The target is a cyclic nucleotide-binding domain-containing protein from Cytophagales.

Target sequence: MTHPLLAYFAQFIPLSPVIEDAVAASFMHQSLKRGDYLLEAGQTASYAHFVVSGALRVFTHTERADITIWLGLAGSMVVSLPSFIERKPSPEWIQAIDDTRVYSVHYNALQQLYDAHPELDRLGRLLIERYAIQLREHGFSLRCHTTTERYENLLRQRPELFEQVPLTHIASFLGMTPQAMSLARAKR

Starting minibinder sequence: RRRLRAENFDFIESLFEFTIYKVKRGGGSDAEIELVREAMAEVAEQFREAFERGEISLDDDPAEIQRRLREMLPEVLRRLRRRRRR

Here is the predicted structure of the unmutated complex.
């Protein structure tokens, strides 16, 4: 039997019993029903979340529609990063779009883990570096790729999204209308 | 719509999952795993009783609740291990 959070961390750093105990003391399990919010805009994001199962959507609103900022499935970390890091009100919501299980860590507990355990500090840097690359690539794609290219690239890179997430949220994440999404799927 | 509070956390589930992971990682037997299950049932009962008596509240800091539960488990395990030695 594996522990999904520790298995995820083990991909990046060696885990000692001391590190495992420290993580267990700081990360807390939650079960969410579809539609539950982990964060509402205007609140400061005090927690970062690791998805054990299910799916989380990070989004914001305009007058006309919501805009999907990020989609997190099992095996990924999800947080309103500007709010969490800068300790200010979030412009974003985080919502379970299916029944979801997470491990959550409070900002202060995470800083204490970093201060006490260089291995976890290194882990935090590696995770942020990975996320920064993903965000940069997504921003590039939104500016420089056609809607068809965005769709095809995402389907190739994250096919599980198309099995687990409503297409309207995927279209929003790709900066596409539902109609453009339907056309892209029909060509395939 | 709900906000993150103590009521949103699965404290017993979290403690159980990690404890079983540690036992299995350390090569623990099926008997040790069953001892942990018995201990967790007792911890869960103690937690419920503390909640009913008002000693723990859903308004308490979730981290403090988790810490209290983590402190209960070793004592219960030690007691159960003594009971099983013959």
């Amino acid at each position: 039997m594996t522990h999904p959070l520790l298995a995820y961390f083990a991909q990046f750093i060696p885990l000692s019993p001391v590190i495992e105990d420290a993580v267990a003391a700081s990360f807390m399990h939650q079960s969410l029903k579809r539609g539950d919010y982990l964060l509402e805009a205007g609140q400061t994001a005090s927690y970062a979340h690791f998805v054990v199962s299910g799916a989380l959507r990070v989004f914001t609103h305009t007058e006309r529609a919501d805009i999907t900022i990020w989609l997190g499935l099992a095996g990924s970390m999800v947080v309103s990063l500007p709010s969490f890091i800068e300790r200010k009100p979030s412009p974003e919501w985080i919502q379970a779009i299916d029944d979801t299980r997470v491990y959550s860590v409070h900002y202060n507990a995470l800083q204490q883990l970093y201060d006490a355990h260089p291995e976890l500090d290194r882990l935090g840097r590696l995770l942020i570096e990975r996320y920064a690359i993903q965000l940069r690539e997504h921003g590039f794609s939104l500016r420089c790729h056609t809607t068809t290219e965005r769709y095809e690239n995402l389907l190739r890179q994250r096919p599980e999204l198309f099995e687990q997430v409503p297409l309207t949220h995927i279209a929003s994440f790709l900066g596409m209308t539902p109609q453009a999404m339907s056309l892209a799927r029909a060509k395939r | 719509r709900r906000r993150l509070r103590a009521e949103n956390f699965d404290f017993i589930e979290s403690l159980f999952e990690f404890t079983i992971y540690k036992v299995k990682r350390g090569g623990g037997s099926d008997a040790e795993i069953e001892l942990v299950r018995e201990a967790m049932a007792e911890v869960a009962e103690q937690f419920r009783e503390a909640f009913e008596r008002g000693e723990i509240s859903l308004d308490d800091d979730p981290a403090e609740i988790q810490r209290r539960l983590r402190e209960m488990l070793p004592e219960v395990l030690r007691r159960l291990r003594r009971r099983r030695r013959r």

All structures are computed, and the effect of each mutation is inferred from the predicted interface rather than measured.

## Trial 1: position 18

The binder with leucine in place of Phe18 should bind the target less avidly than the starting design, which serves as the reference until a variant improves on it. Phe18, on the binder's first helix, rests against target Leu6, Glu20, Asp21 and Ala24. With leucine, the model cannot place the binder with confidence. Leucine is hydrophobic but smaller and not flat, so it probably covers this patch less completely. Phe18 stays.

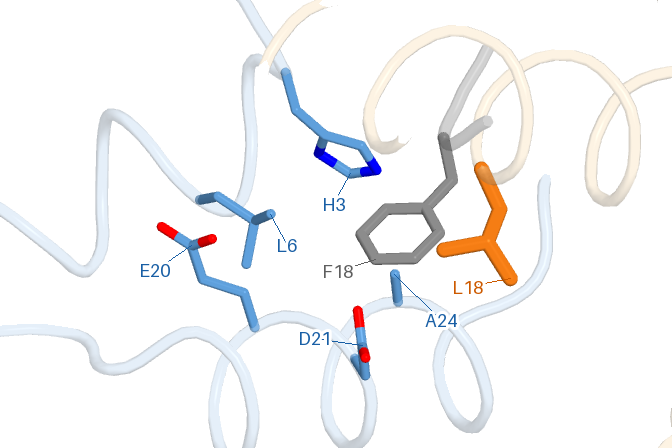
Leucine in place of Phe18 near target Leu6, Glu20, Asp21 and Ala24, with the old side chain gray, the new one orange and target residues blue. Here and below, any dashes link polar atoms that lie close in one sampled model; only those that persist from model to model count as bonds in the text.

## Trial 2: position 18

Histidine in place of Phe18 likely disfavors complex formation strongly. The phenylalanine packing gives way to an uncertain binding mode. Histidine keeps a flat ring, but a smaller and more polar one, which may be a poor partner for target Leu6 and Ala24. The mutation is discarded.

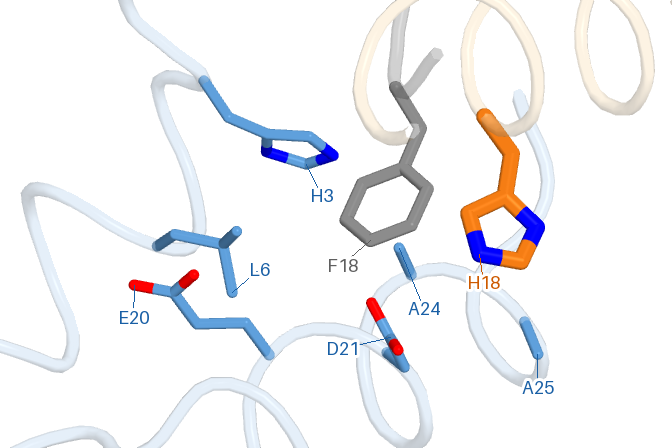
Histidine in place of Phe18, with target His3, Leu6, Glu20, Asp21 and Ala24.

## Trial 3: position 22

The variant with proline in place of Lys22 is predicted to lose much of its affinity. Lys22, in the first helix, forms a salt bridge with target Asp21, whereas the variant has no reliable placement. Proline removes the charge and lacks the backbone NH that a helix needs, so it may also distort the segment carrying binder Phe18 and Tyr21. The reference is unchanged.

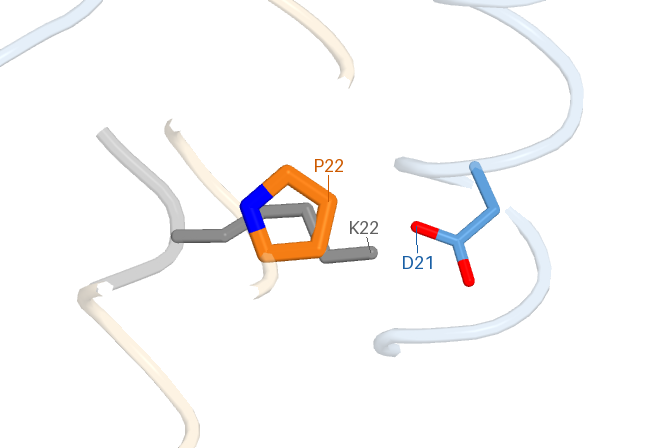
Proline in place of Lys22, beside target Asp21.

## Trial 4: position 18

Consider valine in place of Phe18. It is expected to hurt binding, though less than histidine does. The modelled complex is too uncertain to assign new contacts. Valine is short and branches close to the backbone, so it probably cannot span the surface from target Leu6 to Ala24. The milder penalties for valine and leucine suggest that nonpolar character partly makes up for a missing ring. Phe18 is retained.

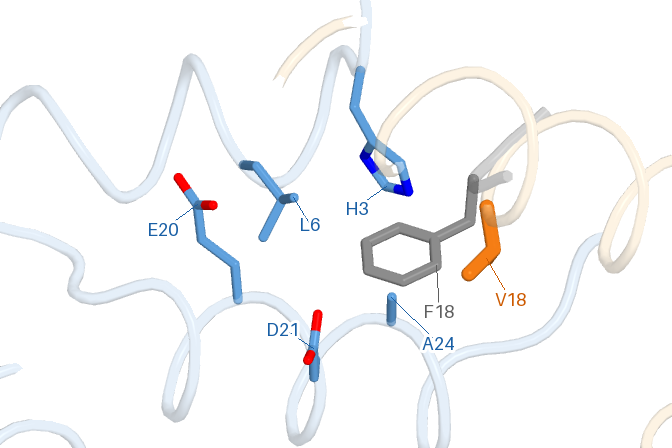
Valine in place of Phe18, with target Leu6, Glu20, Asp21 and Ala24.

## Trial 5: positions 9 and 10

The binder with tyrosine in place of Phe9 and valine in place of Asp10 should bind far less avidly than the reference. Both residues lie in the loop before the first helix. Phe9 packs against target Met28, Gln30 and Tyr47. Asp10 pairs backbone to backbone with target His29, hydrogen-bonds to His29 and Ser31, and lies against Gln30.

No dependable arrangement emerges for the double mutant. Valine cannot make side-chain hydrogen bonds, and tyrosine adds a hydroxyl that may not fit, but the trial does not separate these effects. Neither mutation is kept.

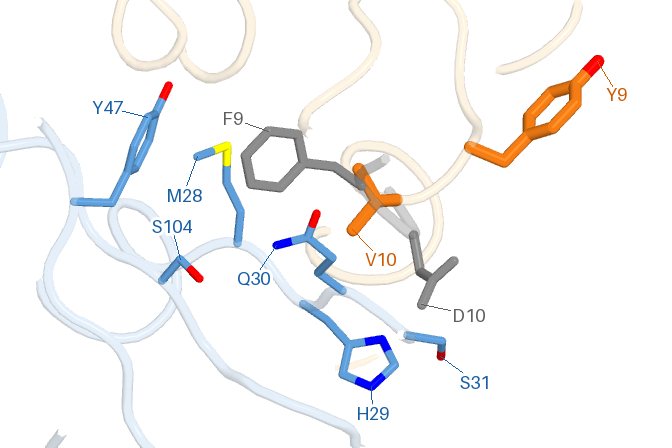
Tyrosine in place of Phe9 and valine in place of Asp10, with target Met28, His29, Gln30, Ser31 and Tyr47.

## Trial 6: position 3

Lysine in place of Arg3 likely leaves complex formation about unaffected. In the N-terminal loop, the arginine only grazes target Gln43, and the lysine is similarly marginal at Tyr37. Elsewhere, binder Arg25 gains packing against target Pro17 and Glu20, without evident benefit. A neutral result is consistent with exchanging positive residues at the edge of the interface. The reference keeps Arg3.

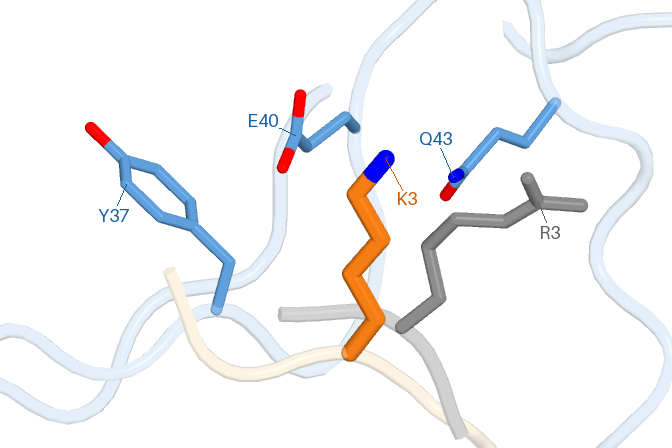
Lysine in place of Arg3, with target Tyr37, Glu40 and Gln43.

## Trial 7: position 9

The variant with methionine in place of Phe9 is expected to lose affinity sharply. Where the phenylalanine sits against target Met28, Gln30 and Tyr47, the model finds no convincing fit for the variant. Methionine is nonpolar but slender and flexible, suggesting that this site needs the broad, rigid face of a ring. Phe9 stays.

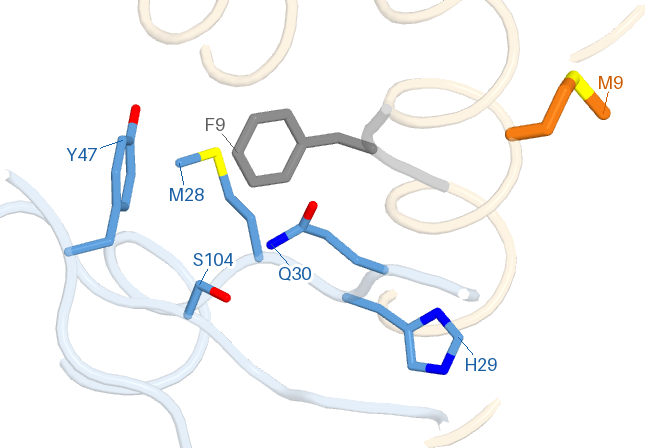
Methionine in place of Phe9, overlaid on the reference pose, with target Met28, Gln30 and Tyr47.

## Trial 8: position 18

Consider tyrosine in place of Phe18. It is predicted to help binding. Tyrosine preserves the packing against target Leu6, Glu20, Asp21 and Ala24, extends it to His3, and adds hydrogen bonding to Asp21, including its backbone. The patch mixes nonpolar and acidic groups, and tyrosine appears to serve both by keeping the six-membered ring while supplying a hydroxyl. This variant becomes the reference.

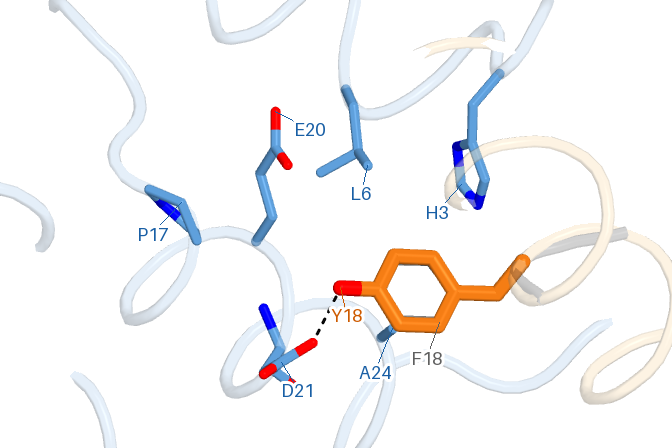
Tyrosine in place of Phe18, with target His3, Leu6, Glu20, Asp21 and Ala24.

## Trial 9: position 66

The binder with histidine in place of Gln66 should bind more avidly than the reference. Gln66, on the third helix, hydrogen-bonds to the backbone of target Ala24 and Ala25 and packs against Met28. Histidine gives up the Ala24 bond, keeps the other interactions and adds packing on Ala25. Binder Phe11 also comes into contact with Met28. The ring plausibly covers this nonpolar surface better while still satisfying the target backbone. His66 joins Tyr18 in the reference.

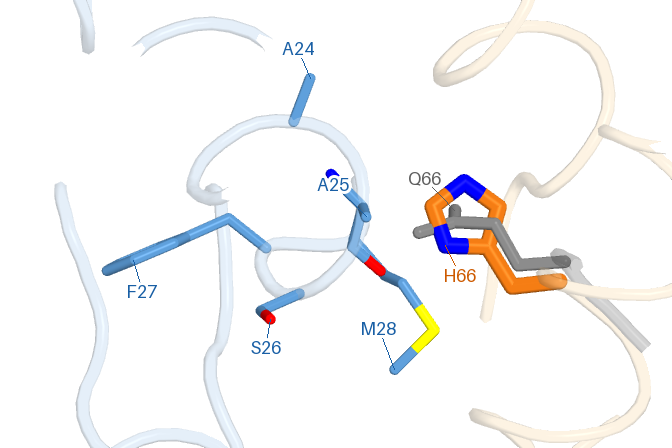
Histidine in place of Gln66, with target Ala24, Ala25 and Met28.

## Trial 10: position 13

Histidine in place of Glu13 likely favors complex formation. In the current reference, Glu13 of the first helix lies against target His29 and forms a salt bridge with Arg101. Histidine keeps the His29 contact but loses the bridge. Elsewhere, binder Arg2 pairs with target Asp36, and binder Glu17 packs against target Pro4. Exposed salt bridges often contribute little, and a ring may suit His29 better, although the contacts do not settle the cause of the gain. His13 is carried forward.

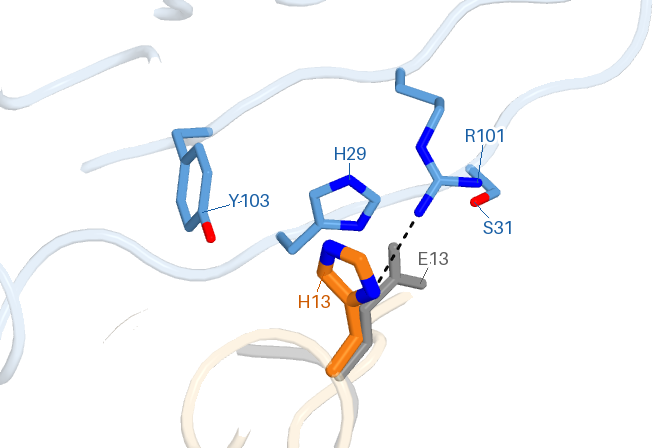
Histidine in place of Glu13, with target His29 and Arg101.

## Trial 11: positions 4 and 22

The variant with isoleucine in place of Leu4 and tyrosine in place of Lys22 is predicted to lose a great deal of affinity. Leu4, in the N-terminal loop, packs against target Tyr47, while Lys22 now only brushes target Asp21. The variant's position on the target is unresolved. Isoleucine's earlier branching could disturb the loop, or tyrosine could crowd the helix contact, and either mutation may be responsible. Both are dropped.

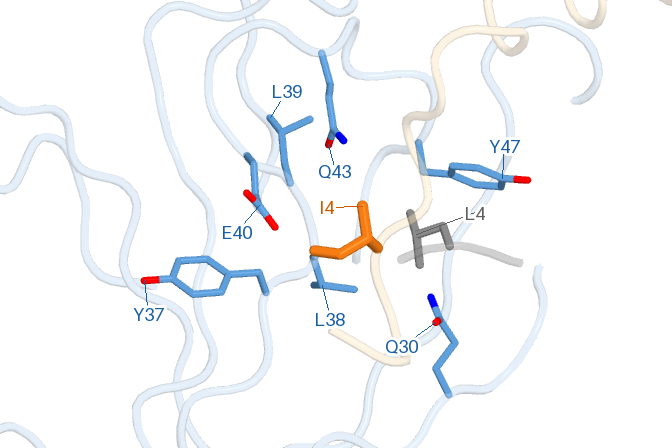
Isoleucine in place of Leu4, with target Gln30, Leu38 and Tyr47.

## Trial 12: positions 8 and 70

Consider aspartate in place of Asn8 together with phenylalanine in place of Arg70. The pair is expected to hurt binding severely. Asn8, in the loop, has only faint contact with target His29, Gln30 and Ser31, and Arg70, on the third helix, rests against target Ala25. The model no longer docks the binder reliably. The mutations put a negative charge near binder Asp10 and remove a positive one from a helix near target Asp21, but the light original contacts do not explain so large a loss. The reference stands.

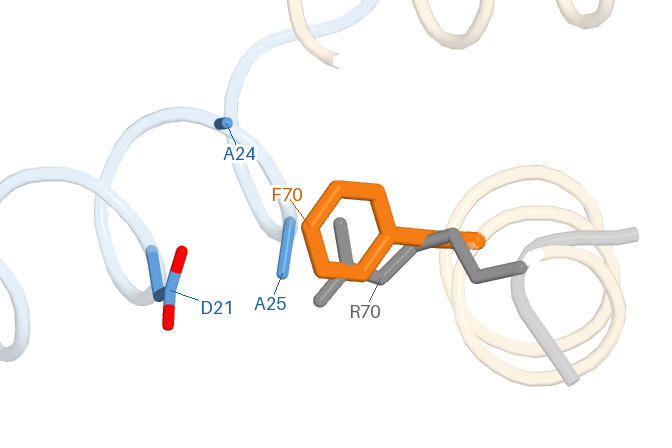
Phenylalanine in place of Arg70, with target Asp21, Ala24 and Ala25.

## Trial 13: positions 1 and 51

The binder with glycine in place of Arg1 and leucine in place of Phe51 should bind more avidly than the reference. The terminal arginine hardly reaches target Glu40, whereas glycine hydrogen-bonds through its backbone to target Gln43. Position 51, on the second helix, makes no persistent target contact with either side chain. The salt bridge from binder Arg2 to target Asp36 disappears.

Glycine may let the terminus settle closer, and leucine may alter the binder's own packing, but neither can be credited separately. Both enter the reference.

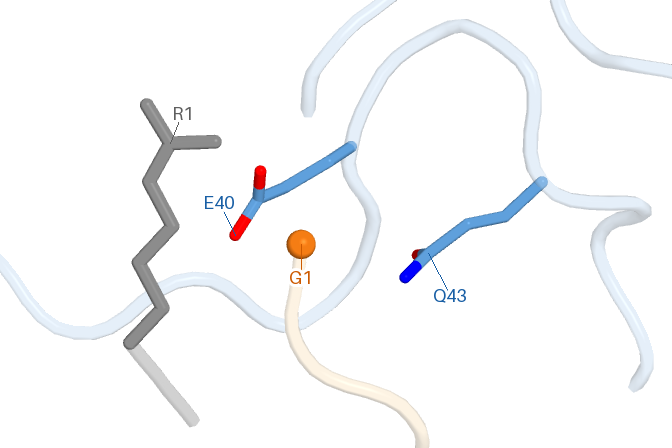
Glycine in place of Arg1, with the earlier binder overlaid on the new pose, near target Glu40 and Gln43.

## Trial 14: position 18

Histidine in place of Tyr18 likely disfavors complex formation markedly. Histidine still hydrogen-bonds to target Asp21 and packs against Asp21 and Ala24, but it loses tyrosine's contacts with His3, Leu6 and Glu20 and the bond to the Asp21 backbone. Binder Lys22 regains its salt bridge with Asp21, which does not compensate. Hydrogen bonding thus seems insufficient without a ring large enough to cover the patch. Tyr18 stays.

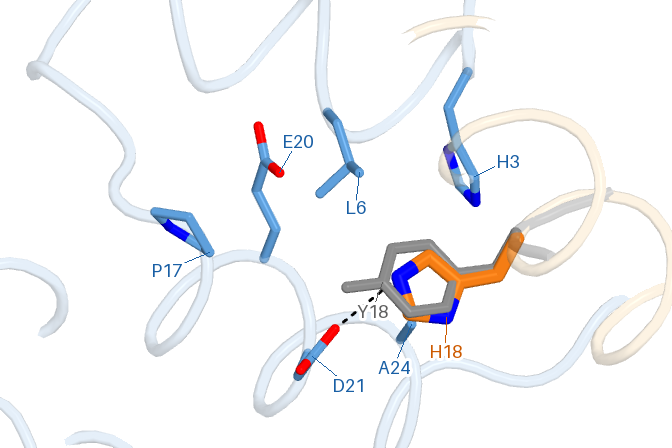
Histidine in place of Tyr18, with target His3, Leu6, Glu20, Asp21 and Ala24.

## Trial 15: positions 14 and 17

The variant with isoleucine in place of both Ser14 and Glu17 is expected to lose substantial affinity. On the first helix, Ser14 hydrogen-bonds to the backbone of target His29. Glu17 hydrogen-bonds to target Tyr103 and packs against His3, Pro4 and Tyr103. The variant yields no trustworthy complex. Isoleucine can replace neither hydrogen bond and is much bulkier than serine, though each mutation's share of the loss is unknown. Neither is adopted.

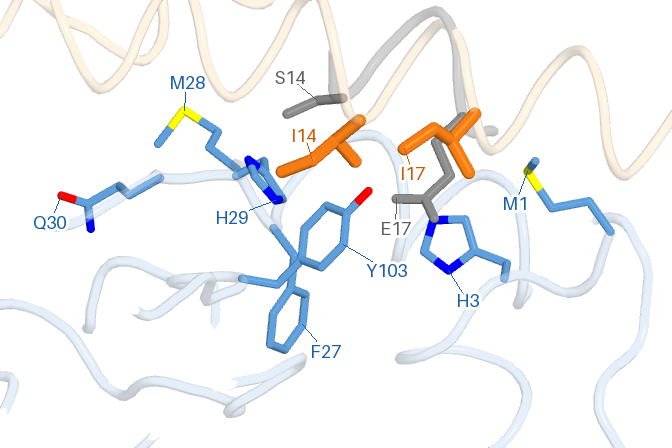
Isoleucine in place of Ser14 and Glu17, overlaid on the reference pose, with target His3, His29 and Tyr103.

## Trial 16: position 10

Consider isoleucine in place of Asp10. It is predicted to hurt binding greatly. Aspartate holds the loop against the target strand from His29 to Ser31, and with isoleucine the binding mode becomes uncertain. A branched hydrocarbon removes the side-chain hydrogen bonds and may hinder the backbone pairing. This fits the earlier valine-containing double mutant and shows that a change at position 10 is enough for a large predicted loss. Asp10 is retained.

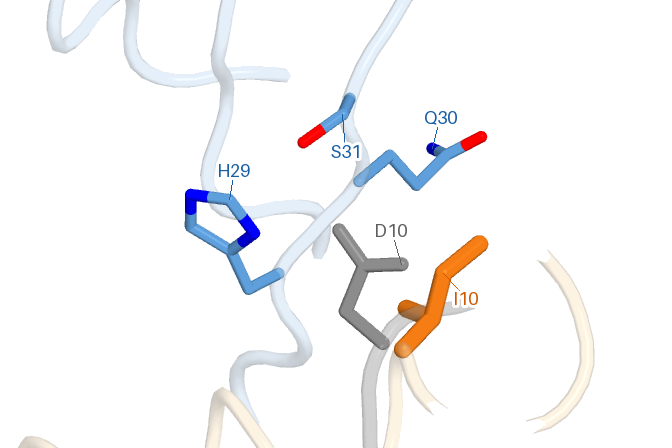
Isoleucine in place of Asp10, overlaid on the reference pose, with target His29, Gln30 and Ser31.

## Trial 17: position 9

The binder with leucine in place of Phe9 should bind much less avidly than the reference. The packing against target Met28, Gln30 and Tyr47 is replaced by no well-defined interface. As with methionine, hydrophobicity alone appears inadequate, pointing to a need for phenylalanine's size and flat shape. The reference is unchanged.

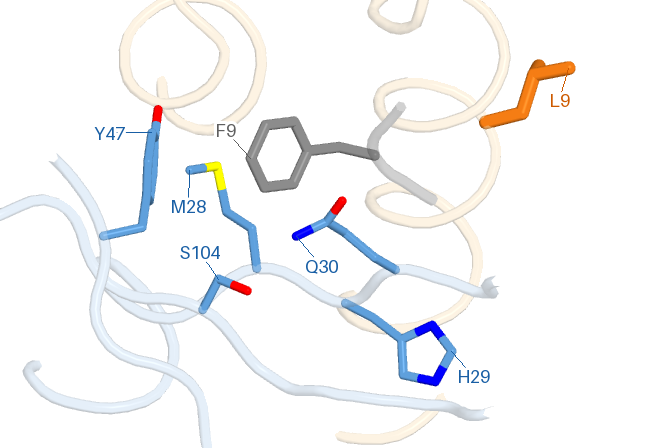
Leucine in place of Phe9, overlaid on the reference pose, with target Met28, Gln30 and Tyr47.

## Trial 18: position 18

Asparagine in place of Tyr18 likely disfavors complex formation strongly. Tyrosine reaches from target His3 and Leu6 to Asp21 and Ala24, while the asparagine variant cannot be positioned with any certainty. Asparagine can donate hydrogen bonds but is short and polar, so, like histidine, it probably leaves the nonpolar part of the patch uncovered. The mutation is not kept.

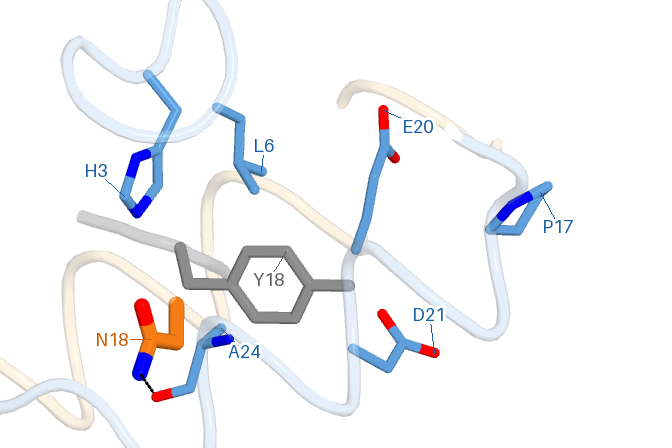
Asparagine in place of Tyr18, with target His3, Leu6, Glu20, Asp21 and Ala24.

## Final design and target preferences

The best design is the reference established in trial 13, carrying Gly1, His13, Tyr18, Leu51 and His66. It is predicted to bind far better than the starting design, with a confidently modelled interface.

Final sequence: GRRLRAENFDFIHSLFEYTIYKVKRGGGSDAEIELVREAMAEVAEQFREALERGEISLDDDPAEIHRRLREMLPEVLRRLRRRRRR

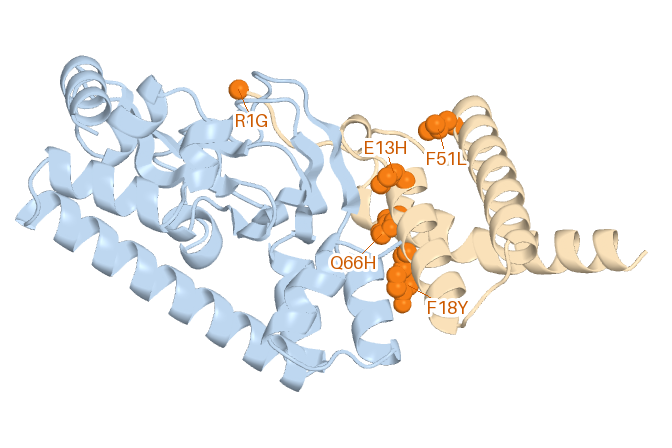
The final complex, with the target pale blue, the binder pale orange and side chains that differ from the start as orange spheres.

On the target patch formed by His3, Leu6, Glu20, Asp21 and Ala24, the predictions favor a large aromatic residue at binder position 18, preferably tyrosine, which also hydrogen-bonds to Asp21. Binder Tyr21 and Arg25 support this region through Glu20, although neither is varied.

Along the target strand from Met28 to Ser31, they favor phenylalanine at binder position 9, aspartate at 10 and histidine at 13. Polar Ser14 and Glu17, examined only as a pair, are best retained. Against target Ala25 and Met28, histidine at binder position 66 is favored for a combination of packing and backbone hydrogen bonding. Gly1 and Leu51 are supported only together, and position 3 tolerates arginine or lysine.

The predictions argue against smaller residues at position 18, especially polar ones, as well as methionine or leucine at 9, branched nonpolar residues at 10 and proline at 22. They also disfavor Ile4 with Tyr22, and Asp8 with Phe70. Overall, they favor well-fitted rings and hydrogen bonds to the target backbone, while some peripheral salt bridges appear dispensable.